# Fitting a nanobody to a Flavobacteriales sulfurtransferase

The starting design is a 119-residue nanobody that sits against a mostly helical face of its target, a sulfurtransferase from Flavobacteriales, using its three binding loops (CDRs) and part of its framework. All structures and outcomes here are computed rather than measured, so read each effect on binding as a prediction.

Target sequence: MKATIIDVRTVEEFKQSSVQGSLNIPVQEIVQHAEEIKNMEGPIIFCCKSGHRSGLATDYFKGLGVDCSNGGSWLDLM

Starting nanobody: QVQLVESGGGLVQAGGTLKLSCAASGSVSGILAMAWYRQAPGKQRELVASIFYDGITAYADSVKGRFTISKDNAENTLYLRMNSLKPEDTAVYYCKAYVDRGTRLDEYWGQGTQVTVSS

In silico complex, binder last:
């Protein structure tokens, strides 16, 4: 199963440049999408600019039992 | 700068209750989320519960139904009420704050408070 990449940067950052095929859910809104994210198949990789925002998302969803990891910078996933 | 100070830990019998507090001070505007983590001897630090600025909470499966996270926004104090405590809940409990700076998220940790649950 291929991983789903979720970019937790702002909409503006994502629109400027992002990993092709990745989804944008800003970290400020991530908990409102918790049920959607819990129901996704396969592992989830969260990314952002430096890894801190994606770290919050990763910690939150690991606590919910989601198979996910902190992919760090979106640049490293291109 | 944000300072976090935990209190309320201690020794308690299995089945007992504790309430942890975490007082946040300093530049507390912009707190996006706060959380409790715990670390048992020889284990990695793990998320226990979190609360976002809009009040949405999440819990680790191991504590769901027993622990309640809450925040008093007027006092900038995070709480963890722990009911039905088990020996496996024994750990140092840490308060964490995530501060939204727009394109950056700053993280702050408290010093930790020990919770020991005897059987």
């Amino acid at each position: 199963m291929k991983a789903t990449i979720i970019d937790v940067r702002t909409v503006e950052e994502f629109k400027q440049s992002s990993v092709q095929g990745s989804l944008n859910i800003p970290v400020q809104e991530i908990v409102q999408h918790a049920e959607e994210i819990k129901n996704m198949e396969g592992p989830i990789i969260f990314c952002c600019k430096s890894g801190h925002r994606s770290g919050l998302a990763t910690d939150y969803f690991k606590g919910l039992g989601v198979d996910c990891s902190n992919g760090g910078s979106w640049l490293d996933l291109m | 700068q944000v300072q976090l100070v935990e209190s309320g830990g201690g020794l308690v019998q299995a089945g007992g209750t504790l309430k942890l507090s975490c007082a946040a001070s300093g530049s507390v505007s912009g707190i996006l989320a706060m959380a409790w983590y715990r670390q048992a001897p020889g284990k990695q630090r793990e998320l226990v519960a979190s609360i976002f600025y809009d009040g949405i909470t999440a819990y680790a499966d191991s504590v769901k139904g027993r622990f309640t996270i809450s925040k008093d926004n007027a006092e900038n104090t995070l709480y963890l009420r722990m009911n039905s405590l088990k020996p496996e809940d024994t750990a140092v409990y840490y308060c964490k704050a995530y501060v939204d700076r727009g394109t950056r998220l700053d993280e702050y940790w408290g010093q930790g408070t020990q919770v020991t649950v005897s059987s």

Numbering runs sequentially along each chain, not by an antibody scheme. The binder's Phe52, in CDR2, rests on a hydrophobic patch formed by target Ile30, Val31, Leu56 and Tyr60. CDR3 reaches target Gln28, His52 and Arg53, while framework Tyr37 hydrogen-bonds to target Asp59. Every change is made in the binder, and each mutant is built on the running best, initially this design.

## The loops around target Gln28 and Val31

Q: Leucine 32 to glycine removes a CDR1 side chain resting on target Val27, Gln28 and Leu56. Glycine 102 to aspartate alters a CDR3 residue grazing target Thr10, Gln28 and Arg53. Does this mutant retain, exceed or fall short of the running best's binding?

A: It is predicted to fall short. No reliable pose emerges; lost hydrophobic contact or a less flexible CDR3 could be responsible.

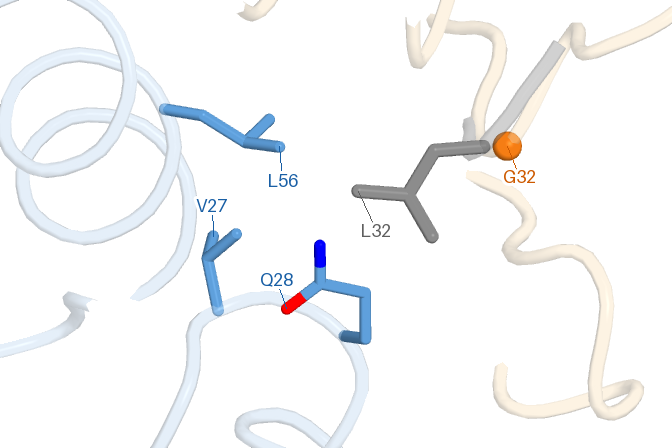
Leucine 32 to glycine, overlaid on the earlier pose, with the old side chain gray, the new residue orange and target Val27, Gln28 and Leu56 blue. Throughout, dashed lines are the polar contacts of just the one model drawn; the text follows the consensus of the predictions, so the two can differ.

Q: In CDR2, Asp54 hydrogen-bonds to target Gln32 and Ile56 leans on target Val31; in CDR3, Arg104 skims target Arg53. How do aspartate 54 to valine, isoleucine 56 to methionine and arginine 104 to aspartate change affinity?

A: They raise predicted affinity greatly, making this the running best. Val54 brushes target Val31, Met56 lies against it, and Asp104 forms a salt bridge with target Arg53 and a hydrogen bond to Ser50. Binder Lys64 and Glu107 gain contacts with target Gly63 and His52 respectively, while binder Thr103 leaves target Glu13. Better charge pairing and a greasier neighbour for Val31 may help, but no change is isolated.

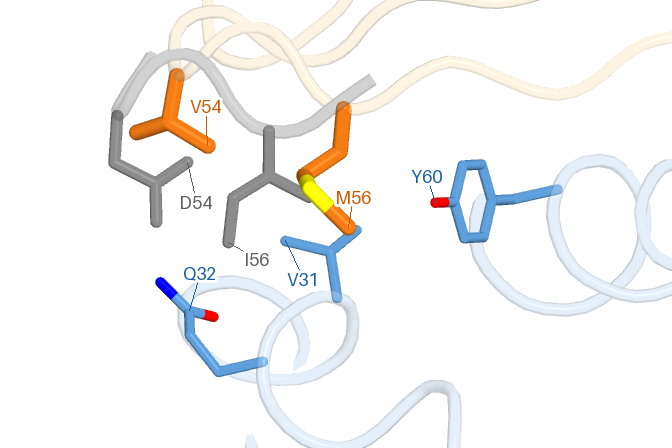
Isoleucine 56 to methionine and aspartate 54 to valine, beside target Val31, Gln32 and Tyr60.

Q: Binder Ser50 and Thr57 lightly touch target Tyr60, and Met56 rests on target Val31. Is the combination of serine 50 to arginine, methionine 56 to leucine and threonine 57 to arginine affinity-enhancing, affinity-reducing or affinity-neutral?

A: Strongly affinity-reducing, by prediction. The binder cannot be placed confidently, perhaps because long, charged arginines suit this hydrophobic surface poorly.

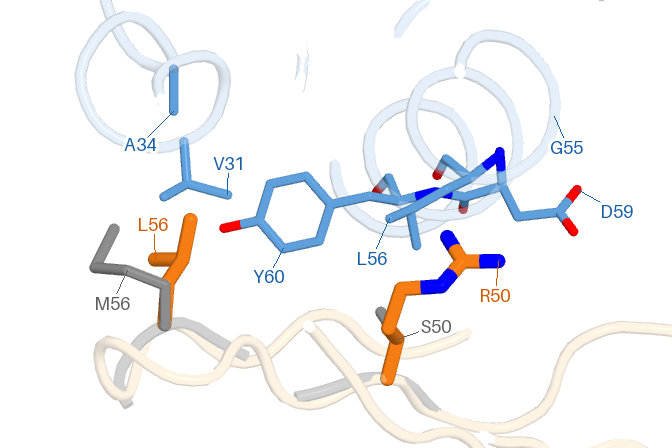
Methionine 56 to leucine and serine 50 to arginine, overlaid on the earlier pose near target Val31, Leu56, Asp59 and Tyr60.

## The helix bearing target Leu56 and Tyr60

Q: Binder Ala58 nestles against target Tyr60, Gly63 and Leu64, which its CDR2 neighbours only graze. With threonine 57 to aspartate, alanine 58 to proline and tyrosine 59 to valine, does binding match, exceed or fall short of the running best?

A: Modelled binding falls short. Pro58 keeps alanine's contacts and new hydrogen bonds appear elsewhere, but Met56 slips off target Val31 and Lys64 loses its bond to target Gly63. The strand may sit less comfortably despite the added bonds.

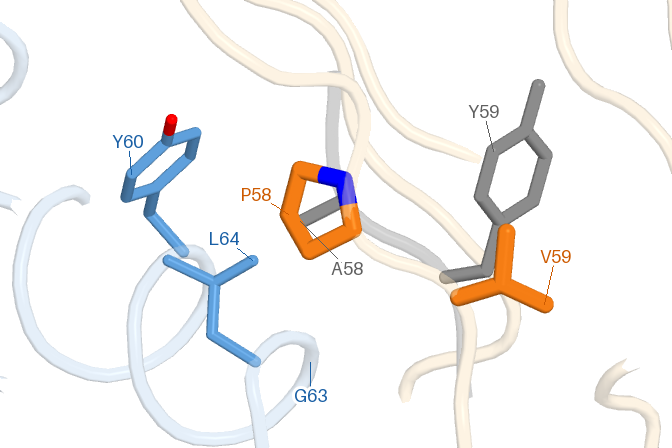
Alanine 58 to proline and tyrosine 59 to valine, beside target Tyr60, Gly63 and Leu64.

Q: Binder Met56 lies on target Val31, and CDR3's Tyr98 on target Leu56. What do methionine 56 to glycine and tyrosine 98 to tryptophan do to affinity?

A: They are predicted to raise it, and both carry forward. Trp98 still covers target Leu56, while Gly56 only brushes target Val31 and Tyr60. Binder Val54 settles onto target Val31 and Leu32 onto target Val27, though Leu105 draws away from target His52 and Leu56. Glycine may let CDR2 sit closer, or the larger ring may fit better.

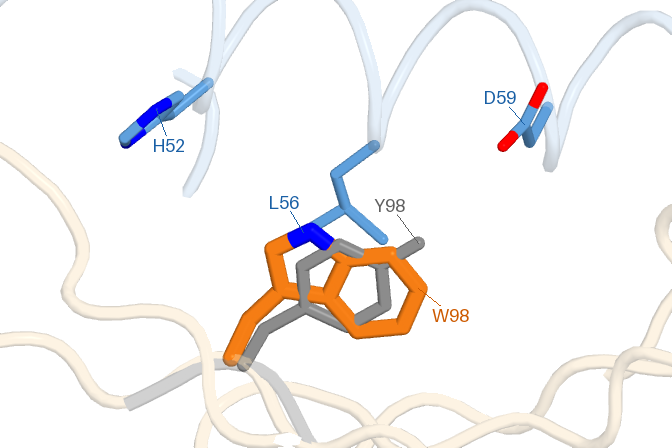
Tyrosine 98 to tryptophan, with target His52, Leu56 and Asp59.

Q: Binder Phe52 covers the hydrophobic patch, Tyr59 skims target Gly63, and Leu105 leans on target Arg53. Taken together, are phenylalanine 52 to aspartate, tyrosine 59 to leucine and leucine 105 to tryptophan enhancing, reducing or neutral?

A: They sharply reduce computed affinity, leaving no trustworthy pose. Putting a charge on the hydrophobic patch is a likely cause, although the other changes may contribute.

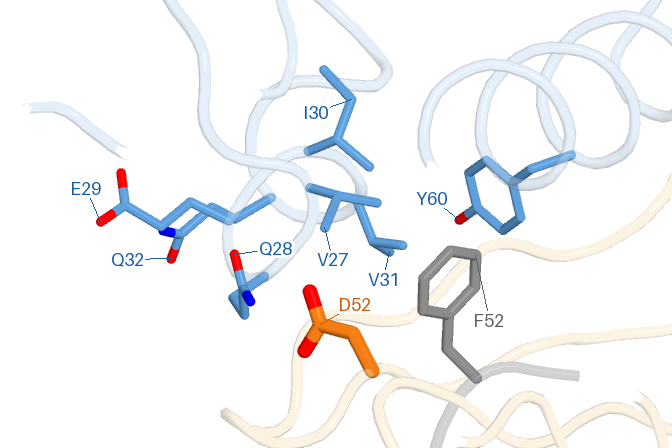
Phenylalanine 52 to aspartate, near target Val27, Ile30, Val31 and Tyr60.

Q: Binder Asp100 hydrogen-bonds to target Gln28, while Tyr59 and Leu105 meet target Gly63 and Arg53. Does a mutant with tyrosine 59 to asparagine, aspartate 100 to asparagine and leucine 105 to phenylalanine match, exceed or trail the running best?

A: Its predicted binding trails far behind. Asn59 still grazes target Gly63 and Phe105 adds contact with target Val27, but Asn100 lacks the bond to Gln28. That loss, or crowding by the ring, may outweigh the added contact.

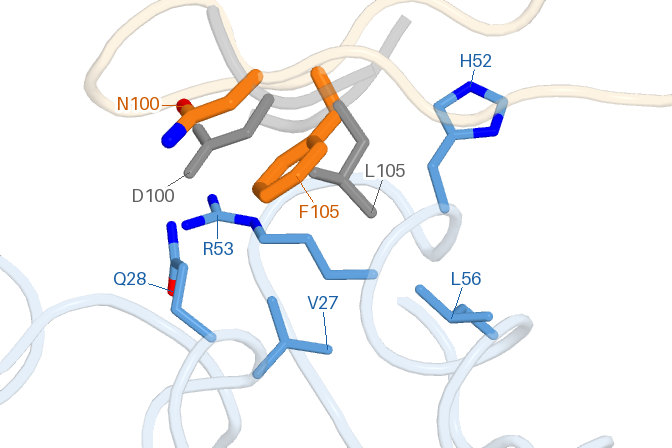
Leucine 105 to phenylalanine and aspartate 100 to asparagine, near target Val27, Gln28 and Arg53.

Q: How does phenylalanine 52 to arginine alone, replacing the ring against target Ile30, Val31, Leu56 and Tyr60, change affinity?

A: It is expected to lower it greatly. No dependable pose is found. As with aspartate, a charged group probably cannot stand in for a nonpolar ring here.

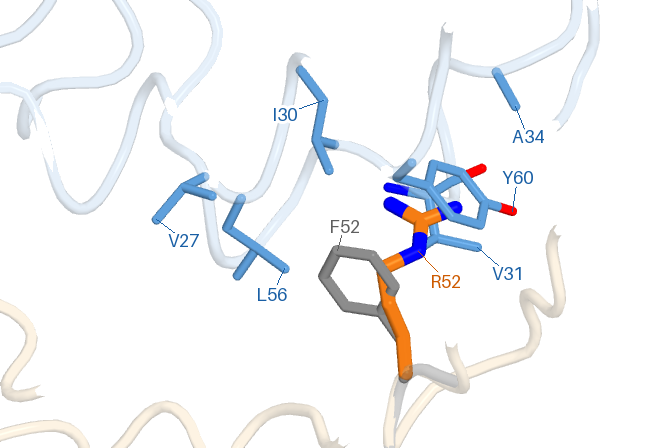
Phenylalanine 52 to arginine, overlaid on the earlier pose among target Ile30, Val31, Leu56 and Tyr60.

## CDR1 and the CDR3 edge by target Arg53

Q: Gly30, in CDR1, has no lasting contact with the target. Is glycine 30 to serine affinity-enhancing, affinity-reducing or affinity-neutral?

A: About neutral in the prediction, so glycine stays. Serine also makes no steady contact, which probably explains the indifference.

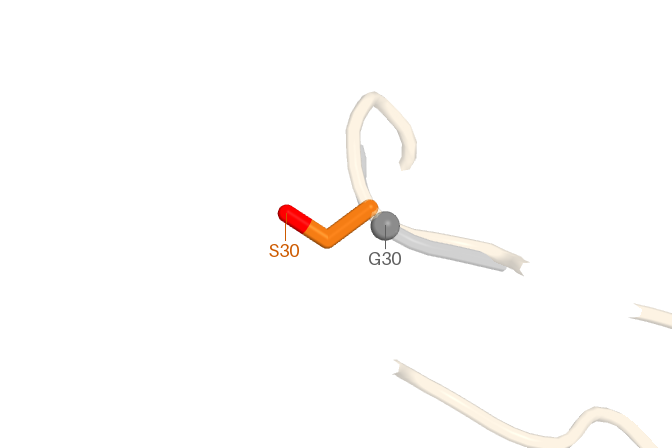
Glycine 30 to serine, with no target residue near enough to draw.

Q: Binder Trp98 rests on target Leu56, Asp104 bonds to target Ser50 and Arg53, and Leu105 lies along that arginine. With tryptophan 98 to tyrosine, aspartate 104 to arginine and leucine 105 to isoleucine, is binding retained, improved or weakened?

A: Predicted binding is roughly retained, and the running best stands. Tyr98 and Ile105 keep their predecessors' packing, Arg104 loses both bonds, and the backbone of binder Gly102 gains one to target Gln28. The salt bridge may matter less than it appears to.

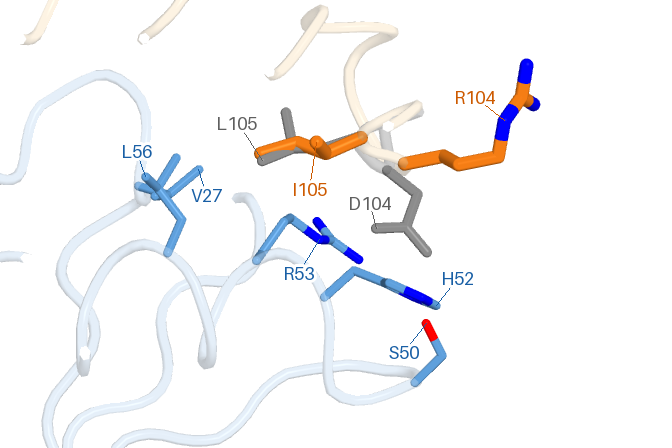
Leucine 105 to isoleucine and aspartate 104 to arginine, near target Ser50, His52 and Arg53.

Q: Binder Gly56 skims target Val31 and Tyr60, and Leu105 meets target Arg53. How do glycine 56 to aspartate and leucine 105 to tyrosine affect affinity?

A: They lower modelled affinity steeply, and the pose becomes uncertain. Charge beside the hydrophobic patch and bulk in CDR3 are both plausible causes.

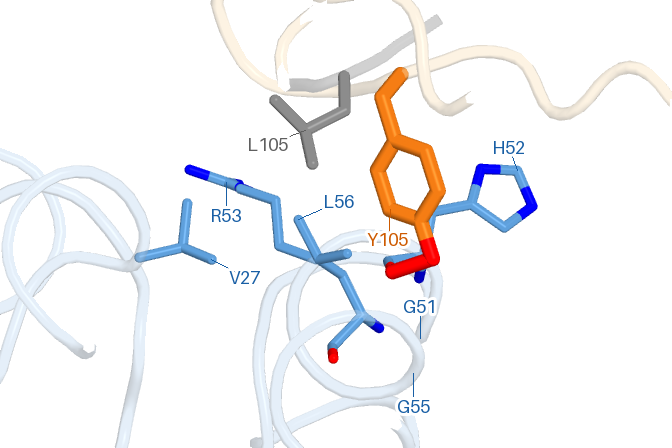
Leucine 105 to tyrosine, near target Val27, His52, Arg53 and Leu56.

Q: Now tyrosine 59 to glycine, at the light contact with target Gly63, accompanies leucine 105 to tyrosine, beside target Arg53. Is the pair enhancing, reducing or neutral?

A: Strongly affinity-reducing, as computed. Tyr105 hydrogen-bonds to target Gln28, but binder Asp100 loses its hold on that residue and Val54 leaves target Val31. The tyrosine may displace a useful partner, while glycine may loosen CDR2.

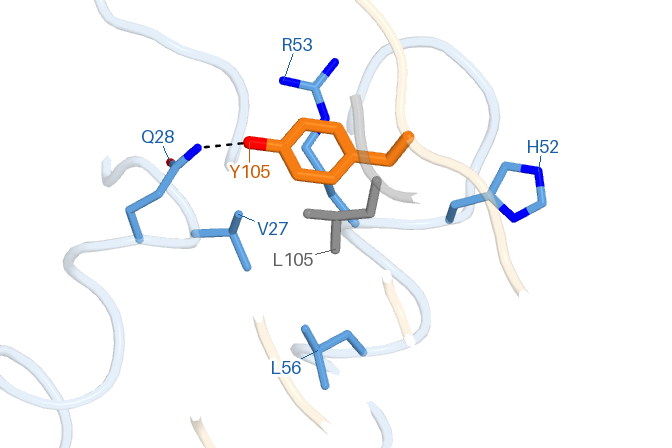
Leucine 105 to tyrosine, with target Gln28, His52 and Arg53.

Q: Aspartate 104 to glycine removes the side chain bonded to target Ser50 and Arg53. Does this mutant retain, exceed or fall short of the running best's binding?

A: It is predicted to retain about the same binding, and aspartate stays. Gly104 hardly reaches target Arg53, but Gly102 bonds to target Gln28 and Leu105 regains target Leu56. The loop seems able to compensate for the missing salt bridge.

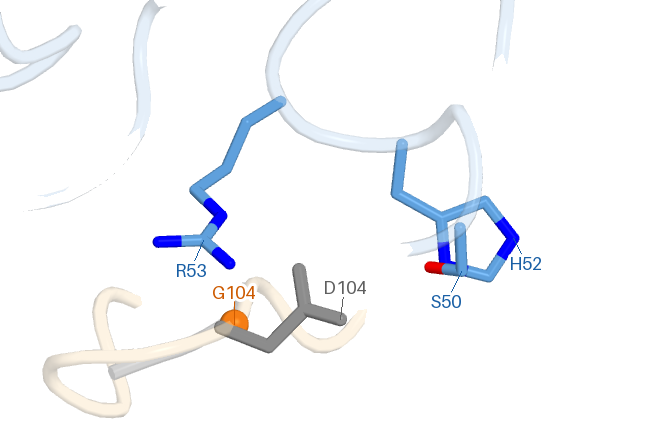
Aspartate 104 to glycine, beside target Ser50, His52 and Arg53.

## The CDR2 and CDR3 flanks

Q: Binder Ala58 sits against target Tyr60, Gly63 and Leu64. How does alanine 58 to isoleucine change affinity?

A: Predicted affinity drops greatly. Ile58 touches the same residues, but binder Val54 loses its packing against target Val31, and Lys64 its bond to target Gly63. As with proline, a larger residue may shift the surrounding surface out of position.

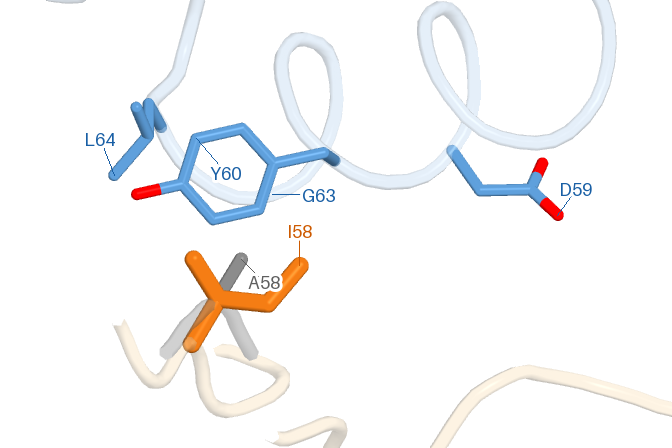
Alanine 58 to isoleucine, with target Asp59, Tyr60, Gly63 and Leu64.

Q: Binder Gly56 lies near target Val31, while Asp104 and Leu105 both engage target Arg53. How would you categorise glycine 56 to aspartate, aspartate 104 to leucine and leucine 105 to glutamine: enhancing, reducing or neutral?

A: They are expected to reduce affinity severely. With no credible pose the cause is unclear, though polar groups at 56 and 105 may suit these spots poorly.

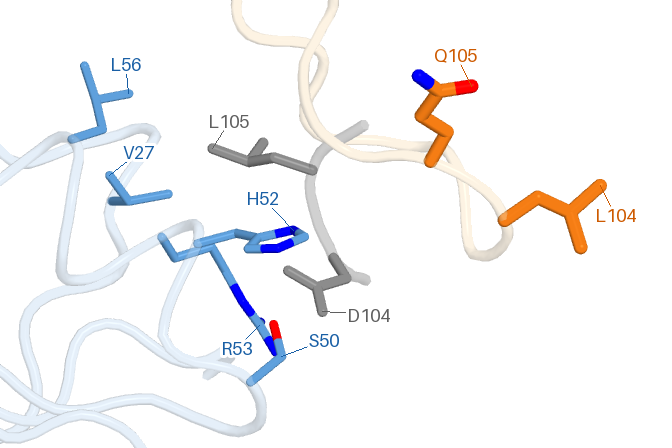
Leucine 105 to glutamine and aspartate 104 to leucine, overlaid on the earlier pose near target Ser50, His52 and Arg53.

Q: Leucine 105 to arginine replaces the side chain lying along target Arg53. Does the mutant match, exceed or fall short of the running best?

A: Computed binding falls far short. Arg105 finds no stable contact, and binder Thr103 loses its backbone hydrogen bond to target Arg53. Repulsion between the arginines and lost nonpolar packing are likely reasons.

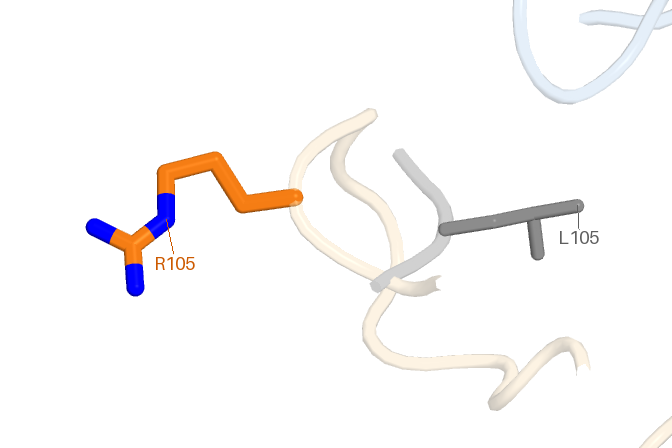
Leucine 105 to arginine, with the old binder overlaid on the new pose and no target residue near enough to draw.

Q: Binder Trp98 covers target Leu56, and Asp104 bonds to target Ser50 and Arg53. What do tryptophan 98 to tyrosine and aspartate 104 to proline do to affinity?

A: They lower it greatly in the prediction. Tyr98 adds a hydrogen bond to target Asp59, but Pro104 only grazes target Ser50, and Thr103 loses its backbone bond to target Arg53. Since an earlier mutant tolerates Tyr98, proline's rigid backbone is the likelier cause, though it is not tested alone.

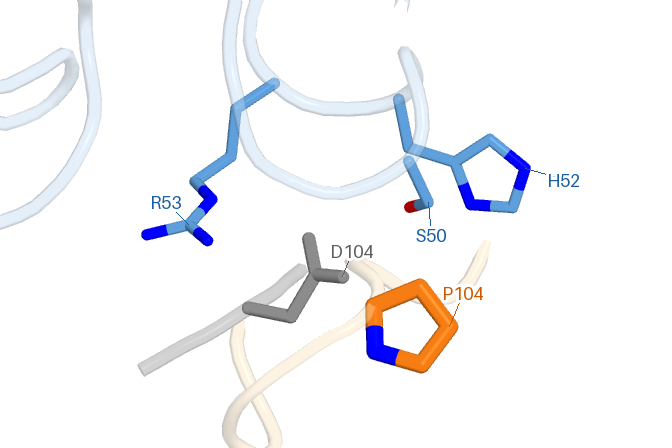
Aspartate 104 to proline, beside target Ser50, His52 and Arg53.

Q: Binder Tyr53, next to Phe52 in CDR2, makes no lasting target contact. Is tyrosine 53 to threonine affinity-enhancing, affinity-reducing or affinity-neutral?

A: It is predicted to be affinity-enhancing, and the mutant becomes the running best. Thr53 makes no steady contact either, so the contacts do not explain the gain.

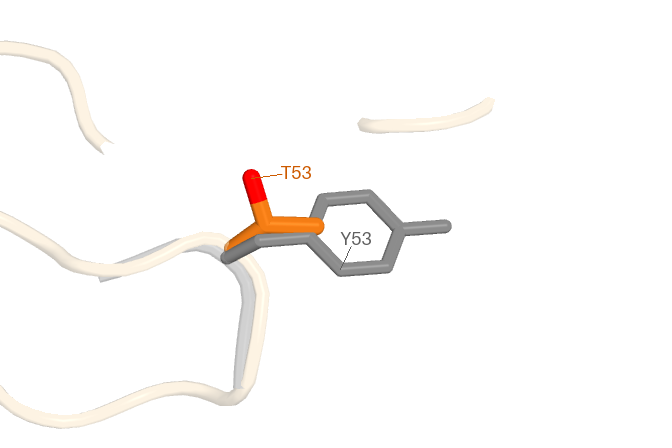
Tyrosine 53 to threonine, with no target residue close enough to show.

## What this target wants from a binder

The best design overall carries tyrosine 53 to threonine, aspartate 54 to valine, isoleucine 56 to glycine, tyrosine 98 to tryptophan and arginine 104 to aspartate. Its predicted binding is far better than the starting design's, and its interface is modelled with confidence.

Final nanobody: QVQLVESGGGLVQAGGTLKLSCAASGSVSGILAMAWYRQAPGKQRELVASIFTVGGTAYADSVKGRFTISKDNAENTLYLRMNSLKPEDTAVYYCKAWVDRGTDLDEYWGQGTQVTVSS

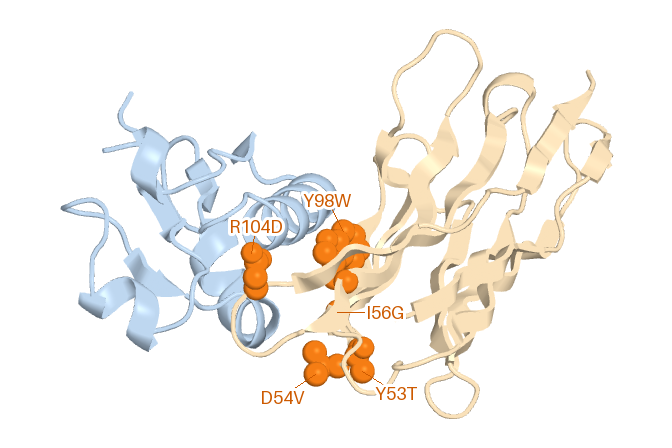
The whole final complex, with the target pale blue, the binder pale orange and side chains that differ from the start as orange spheres.

The predictions favor a hydrophobic centre, with binder Phe52 on target Ile30, Val31, Leu56 and Tyr60, Val54 on target Val31, and an aromatic residue at 98 on target Leu56. Around it they favor compact CDR2 residues: alanine at 58, threonine at 53 and, less certainly, glycine at 56.

In CDR3 they favor a medium-sized aliphatic side chain at 105, leucine or perhaps isoleucine, and a loop shape that preserves the bonds from Thr103 to target Arg53 and from Asp100 to target Gln28. Asp104 pairs with target Arg53, but glycine does about as well. Framework Tyr37 and Lys64 add hydrogen bonds to target Asp59 and Gly63, though neither is tested directly.

The predictions argue against charge at binder position 52, bulk at 58 and arginine at 105. With less certainty, because the changes come in combinations, they also disfavor aromatic rings at 105, proline at 104, aspartate at 56, arginines at 50 and 57, and replacing Leu32 or Tyr59.